Reworking a minibinder against an Actinomycetes Zn-ribbon domain-containing OB-fold protein

The starting design is a 90-residue minibinder that lays a strand and a helix against its target, a Zn-ribbon domain-containing OB-fold protein from Actinomycetes. All structures and binding outcomes here are predicted, not measured.

Target: MDPSPFSGGTMDLRDVPAPDLDDPLFQGYWAGTAKGKLILPRCSGCERMNWPPRAMCPHCRSLKFEWEEHRPSGTLFSWTVVGRATAPGYREVPYTVGIIALDDAPVRLMGTVVGVEPDDIAMDMPLSARFTKAGSSLEFTVVQWGPALSRPVSSI

Starting binder: GDLSIKIKDEDDYFKFEVSIDDDDEFKMTFRDDYYSKKDLLKILMGKIMFFLEGFNFKNLKDFDFDDDDEDEEEELIKELLFLFYDLFQN

Co-folded model of the target and the binder:
């Protein structure tokens, strides 16, 4: 196991229950994470991004979606620091759940924030996705978000 | 235990903090240009009051174990996390 740059507790991702990897609504997403890619659905009818995936577009009622790759980078939109264990795989407290606004699409994603102390988390901080093995009997790849490694000076 | 709710006003965001017996259990941070503090407080307090009124909170989650000793405080924190997710759905 590679040591985490986060100084503090670690999550045991082997205990995270696997999602339904055969769910057709999410199949493109999980296939993407298994390949280290962020693949998200776009409505073929109105071209709006949809997250989470839906059987019918809530904007134009199309039933057709195209899966497309996006850069796995964004900024922290909102977060919560959770001080009490709530589920298997998330027993180490505190842990942080963030809402990430993607850089290249008008989509917000939810995921754990790692590699930064809770007191150092900042609004709009740049984050990049980590594609991390999880599960045990049924393995899958979860997306976690951590500090971006490049461009310490960014344009506004 | 004793439930405490605090809202802290920062430069560009608000923090909503839930503590039980002075232990910080749940700390949400919200952008001040996404939700007004008044609207957010109404939503959050409404959820907490609904939970405290005992409306089937103990059977809220299928993930609750058969253990009748499930901590009500843990269930409240789970509900607040689900609310956090719902507030930021696309």
């Amino acid at each position: 196991m590679d040591p985490s740059p986060f100084s503090g507790g670690t999550m045991d991702l082997r205990d995270v229950p696997a999602p339904d990897l055969d769910d057709p609504l999410f199949q493109g997403y999980w296939a993407g994470t298994a390949k280290g890619k962020l693949i998200l659905p776009r409505c073929s009818g109105c071209e709006r991004m949809n997250w989470p995936p839906r059987a019918m577009c809530p904007h134009c009622r199309s039933l057709k979606f195209e899966w497309e790759e996006h850069r796995p980078s964004g900024t922290l939109f909102s977060w919560t620091v959770v001080g009490r264990a709530t589920a298997p795989g998330y027993r180490e407290v505190p842990y942080t759940v963030g809402i990430i606004a993607l850089d290249d699409a008008p989509v917000r994603l939810m995921g754990t924030v790692v590699g930064v102390e809770p007191d150092d988390i900042a609004m709009d901080m740049p984050l990049s996705a980590r594609f991390t093995k999880a599960g045990s009997s049924l393995e899958f790849t979860v997306v976690q978000w951590g500090p971006a490694l490049s461009r310490p000076v960014s344009s506004i | 235990g004793d439930l405490s709710i605090k809202i802290k006003d920062e430069d560009d965001y608000f923090k909503f903090e839930v503590s039980i017996d002075d232990d910080d259990e749940f700390k949400m941070t919200f952008r001040d240009d996404y939700y007004s503090k008044k609207d957010l407080l109404k939503i959050l307090m409404g959820k907490i009051m609904f939970f405290l009124e005992g409306f089937n909170f103990k059977n809220l989650k299928d993930f609750d174990f058969d253990d009748d000793d499930e901590d009500e405080e843990e269930e409240l924190i789970k509900e607040l996390l689900f609310l956090f997710y719902d507030l930021f759905q696309n």

The binder's third strand pairs with the target backbone, with E25, K27 and T29 hydrogen bonding to target G83, V81 and W79 respectively. Its second helix sets F84 and F88 on the surface around target S78 and I99, and its tail reaches target W51 and R108. Below, residues belong to the binder unless marked as the target's.

1. The first replacement is E10K, a charge reversal in a loop with no steady contact with the target. Predicted affinity falls sharply, and the binder can no longer be placed reliably. The contacts don't explain this, and the starting design stays.

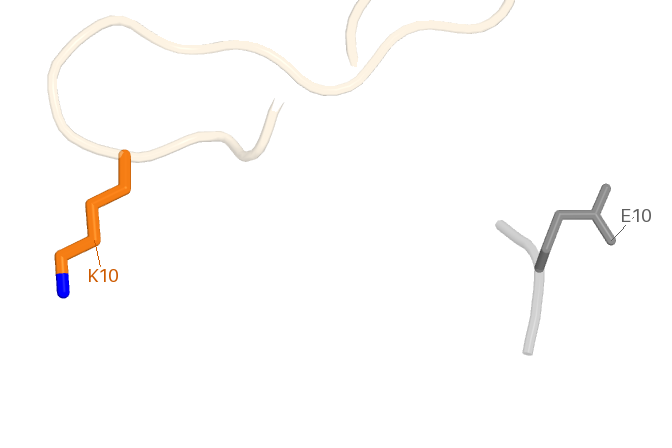
E10K on the earlier pose, with the old side chain gray and the new one orange; target residues, blue in close-ups, are too distant to appear. These views use one predicted model apiece and draw its polar contacts as dashes; the description keeps to bonds found in a majority of the models.

2. Next come D24M, I77K and F88L. D24 grazes target G83 and I77 rests on target T86, while F88 covers target F77, S78 and I99 and hydrogen bonds through its backbone to target R108. The result is a large fall in predicted affinity. M24 packs against target G83 and K77 still meets target T86, but L88 keeps only target I99. Leucine may be too small to stand in for the ring, though the other replacements could contribute.

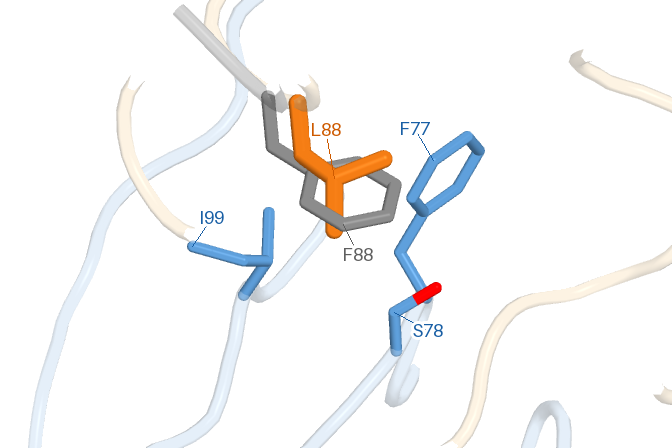
F88L beside target F77, S78 and I99.

3. E73L replaces a glutamate salt-bridged to target R84, and F84L replaces a ring lying across target S78, W79, T80, V97 and I99. Predicted affinity falls far below that of the start. No dependable pose emerges, so the ring's broad coverage is a likely loss rather than a demonstrated cause.

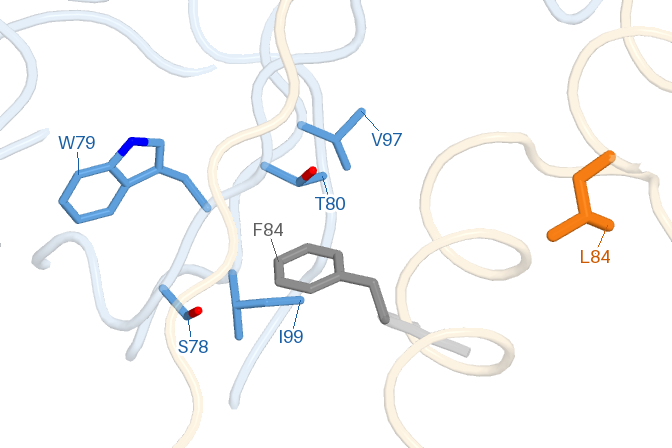
F84L on the earlier pose, with target S78, W79, T80, V97 and I99.

4. F84Q puts an amide in place of that same ring, while D71W changes a helix residue with no steady target partner. Predicted affinity falls steeply. W71 finds no lasting contact either. Q84 hydrogen bonds to target S78 and T80 but packs only against target I99, suggesting that polar bonds don't repay the lost aromatic surface.

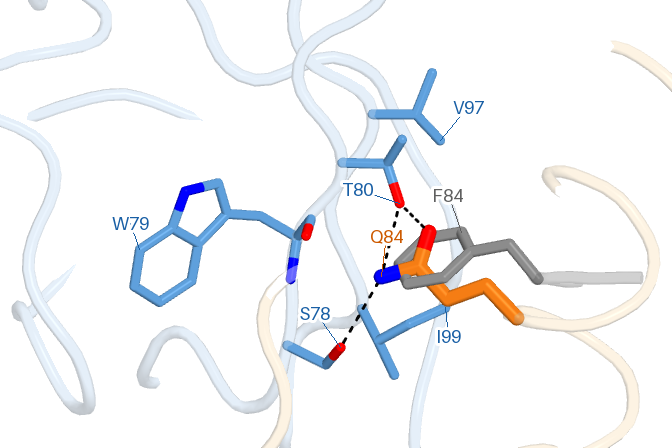
F84Q among target S78, W79, T80, V97 and I99.

5. This round combines E25L, E73L and K78R. Both glutamates form salt bridges with target R84, and K78 leans on target T86. Predicted affinity rises, and all three carry forward. L25 keeps the backbone bond to target G83 and packs against target R84, whose salt bridges now come from binder D23 and E70. L73 has no steady contact, and R78 only brushes target T86. Leucine may suit the arginine's hydrocarbon stem while other acids satisfy its charge, but no replacement is isolated. E73L being tolerated here also points toward F84L as the trouble in round 3.

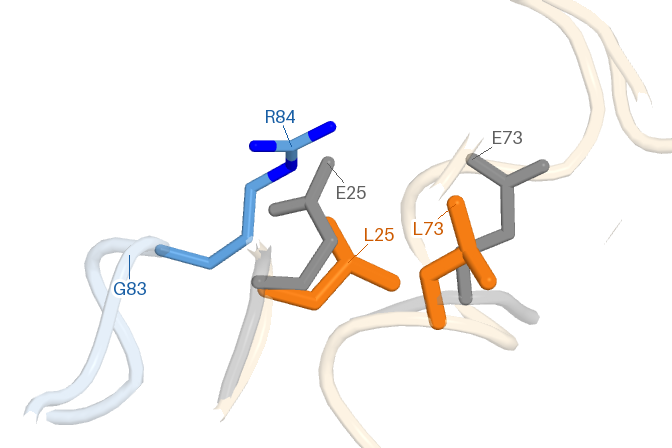
E25L and E73L with target G83 and R84.

6. F26D swaps a strand phenylalanine resting on target T80 for aspartate. Against the best design so far, predicted affinity falls heavily. The binder's placement becomes uncertain, plausibly because burying a charge is costly and aspartate is a poor strand former.

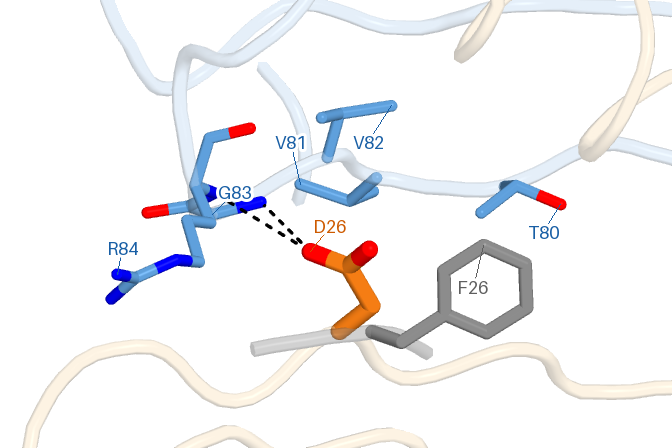
F26D alongside target T80, V81, V82, G83 and R84.

7. T29L, R31V and R78Y go in together. T29 bonds through its backbone to target S78 and W79 and lies against that tryptophan. R31 touches target F77 and M123 and forms a salt bridge with target D124, while R78 skims target T86. Predicted affinity falls a long way. The binder adopts a different pose in which none of the new residues makes steady contact, perhaps because two strand anchors change at once.

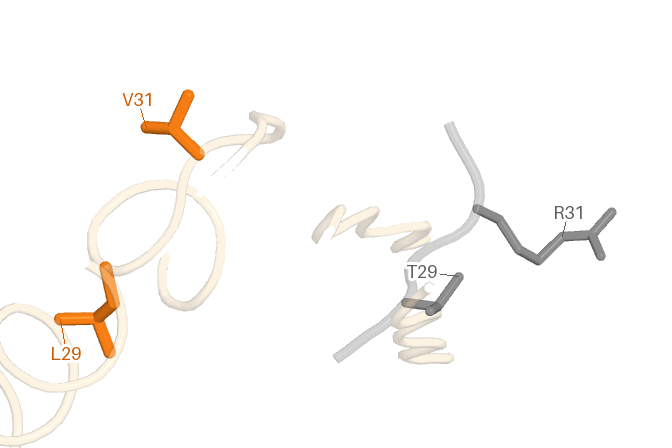
R31V and T29L, with the old binder laid onto the new pose and no target residue near enough to draw.

8. T29K changes the threonine on target W79, Y35E a loop residue without steady contact, and L81S a helix leucine on target V97. There is a steep fall in predicted affinity, with no trustworthy pose. Lysine may fit the paired strand poorly, and serine gives up nonpolar bulk, but their effects can't be separated.

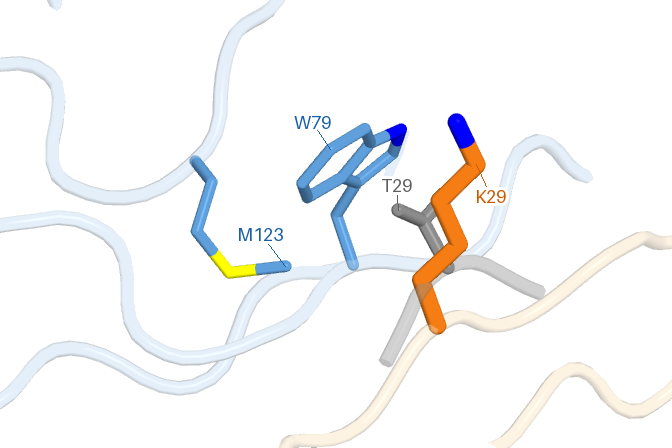
T29K near target W79 and M123.

9. The replacements are L25R, F88A and Q89F. L25 sits against target R84, F88 spans target F77, S78 and I99, and Q89 lightly touches target R54 and R108. Predicted affinity falls sharply. R25 keeps its backbone bond but brings positive charge close to target R84, and A88 reaches only target I99. F89 picks up target M110, yet hydrogen bonds disappear along the strand and tail. Charge repulsion and the missing ring at 88 are both plausible causes.

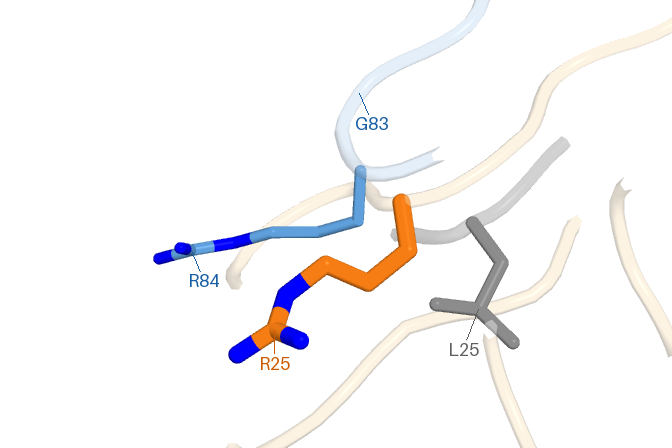
L25R next to target G83 and R84.

10. F26L puts a smaller hydrophobic residue at the strand position over target T80. Predicted affinity rises, making this the best design so far. L26 touches both target T80 and V82, binder L81 shifts from target V97 to target T80, and F84 also leaves target V97. The gain belongs to this one replacement, possibly because leucine lets strand and helix settle together while keeping the site nonpolar.

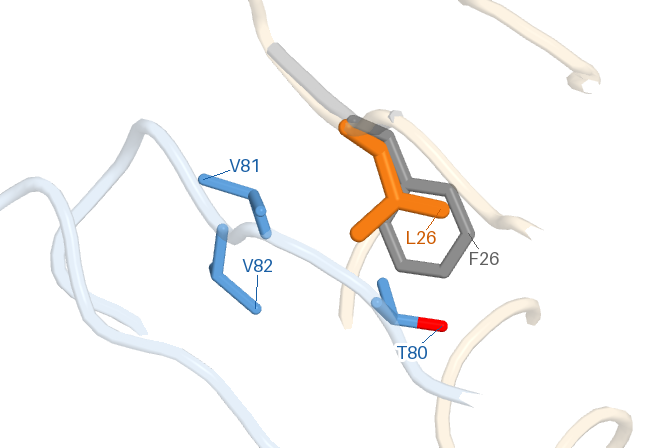
F26L with target T80, V81 and V82.

11. T29G removes the side chain lying on target W79. N90V replaces the last residue, which hydrogen bonds to the backbone of target W51 and R108 and packs against target V107 and R108. Predicted affinity falls by a wide margin. G29 keeps its backbone bonds but loses the packing, although Y13 now meets target W79. V90 merely rests on target R108, and Q89 loses its bond to that arginine. A floppier strand and a less anchored tail could both matter.

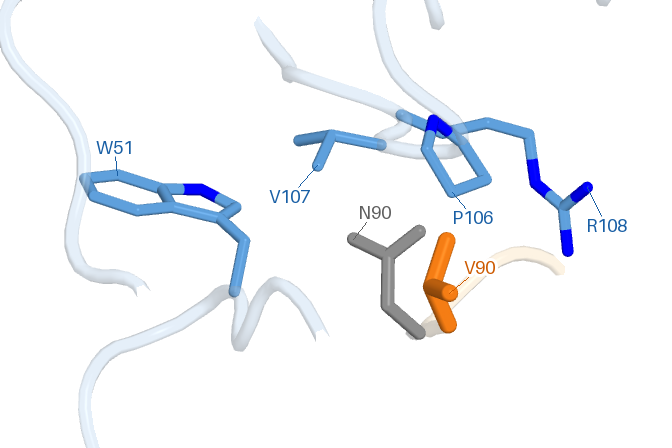
N90V with target W51, P106, V107 and R108.

12. K27R alters a residue that meets target V81 through backbone pairing. Predicted affinity is about level, so K27 stays. R27 adds packing on target V81 and a salt bridge to target D119, while L26 loses target V82. An exposed salt bridge may gain little over contact with water.

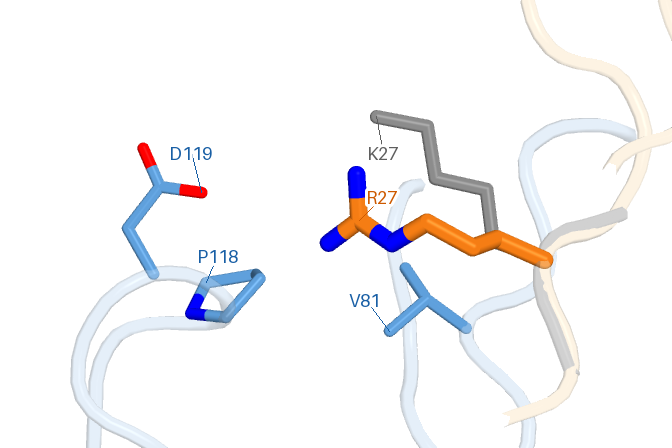
K27R with target V81, P118 and D119.

13. T29L now comes alone, at the threonine that bonds to target S78 and W79. Predicted affinity falls drastically, and no reliable pose remains. Hydrophobicity seems insufficient here: threonine's compact, beta-branched shape probably both favors the strand and fits against the tryptophan.

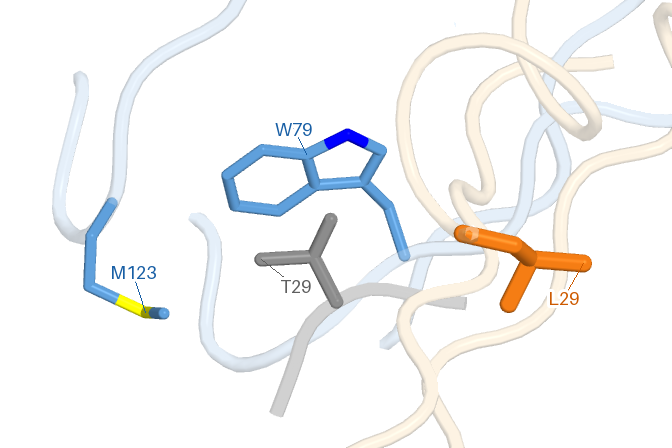
T29L on the earlier pose, near target W79 and M123.

14. K27Q removes the charge from the residue paired with target V81. Predicted affinity hardly moves, and the replacement isn't kept. Q27 preserves the backbone pairing, which appears to matter more than the side chain.

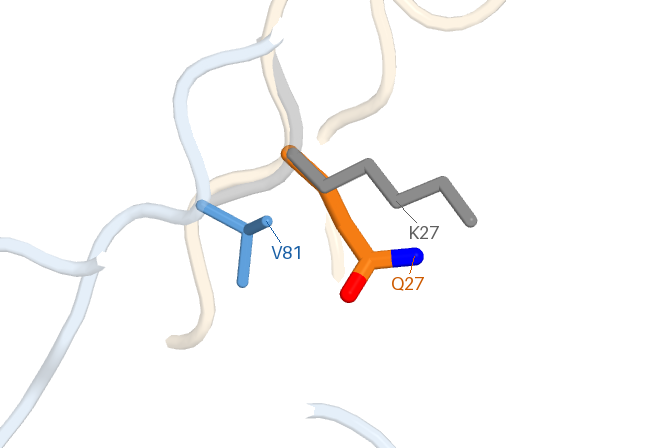
K27Q opposite target V81.

15. L25E restores the original glutamate where leucine packs against target R84, and Q89S shortens a residue whose backbone bonds to target R108. Predicted affinity falls far below the best design so far, leaving the pose unresolved. Lost leucine packing may contribute, but E25 is compatible with the starting pose, so the contacts don't fully explain this.

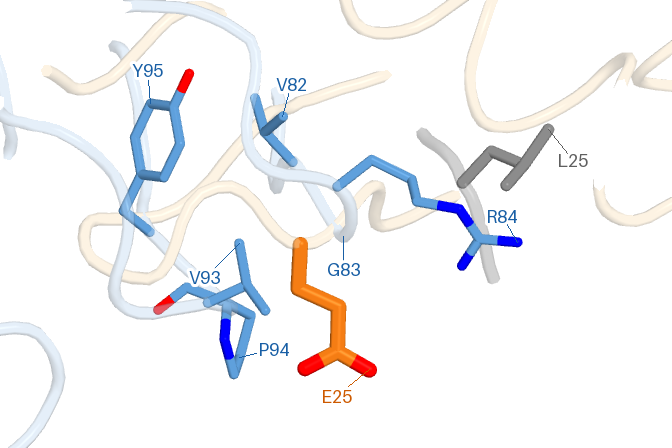
L25E on the earlier pose, with nearby target residues including G83, R84 and Y95.

16. T29D brings an acid to the position on target W79, and F84Y adds a hydroxyl to the ring covering target S78, W79, T80 and I99. A large fall in predicted affinity follows, with no convincing placement. Either replacement could push a polar group into a snug site.

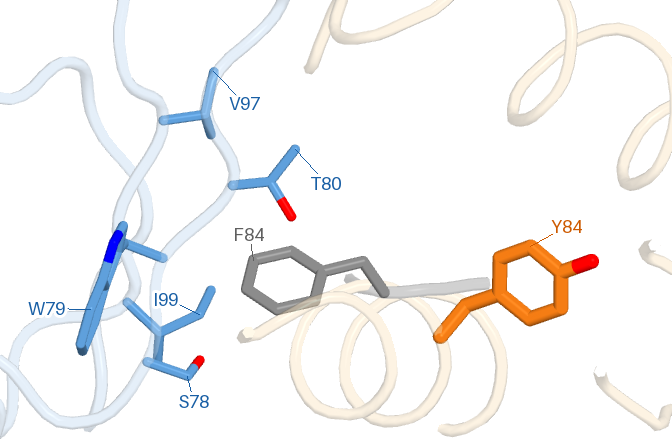
F84Y with target S78, W79, T80, V97 and I99.

17. L25E and T29G change strand residues that pack against target R84 and W79 respectively. Predicted affinity falls sharply. The binder sits differently, with neither new residue in steady contact, which suggests the strand pairing depends on support from its side chains.

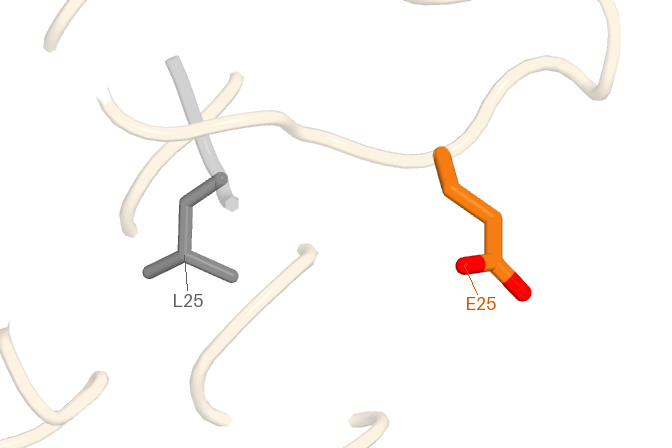
L25E, with the old binder laid onto the new pose and no target residue within drawing range.

18. D12K reverses a loop charge with no steady target contact, and K27E reverses the charge opposite target V81. Predicted affinity rises, and both are kept. K12 still has no steady partner, and E27 retains just the backbone pairing. Elsewhere, R31 gains a hydrogen bond to the backbone of target F77, while L26 loses target V82. Redistributed charge may help, but the contacts give no clear explanation, and neither replacement is tested alone.

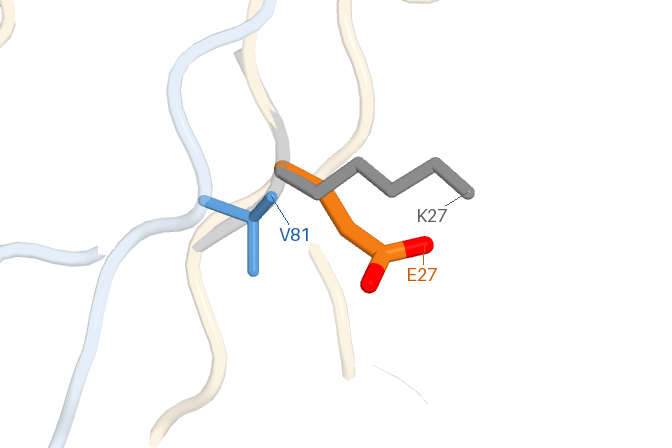
K27E opposite target V81.

The best design overall comes from round 18 and carries D12K, E25L, F26L, K27E, E73L and K78R. Its predicted affinity is far above the start's, and its interface is modelled with confidence.

Final binder: GDLSIKIKDEDKYFKFEVSIDDDDLLEMTFRDDYYSKKDLLKILMGKIMFFLEGFNFKNLKDFDFDDDDEDELEELIRELLFLFYDLFQN

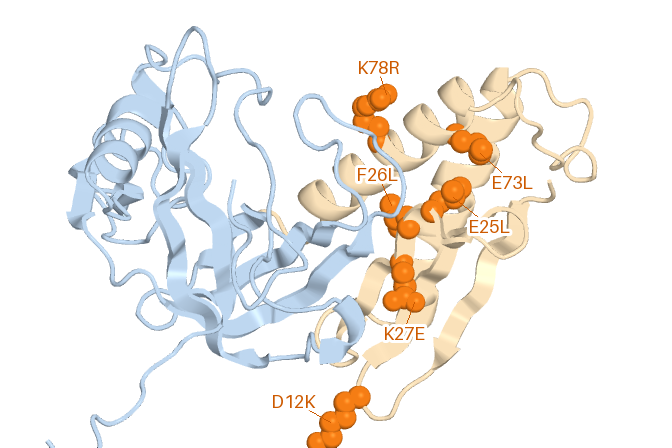
The final complex, with the target pale blue, the binder pale orange and side chains that differ from the start as orange spheres.

For this target, the predictions favor a binder strand paired with target W79, V81 and G83. That strand does best with leucine at 25 against target R84, leucine at 26 over target T80 and threonine at 29 against target W79, with R31 reaching target D124. Position 27 accepts varied polar side chains. On the helix, the favored designs keep phenylalanine at 84 and 88 and an acid within reach of target R84, and in the tail they keep N90 bonded to the target backbone.

The predictions argue most directly against aspartate at 26, leucine at 29 and, for unclear reasons, lysine at 10. From combined replacements, they also disfavor other substitutes for T29, smaller or more polar residues at 84, smaller ones at 88, a charge at 25 and valine at 90.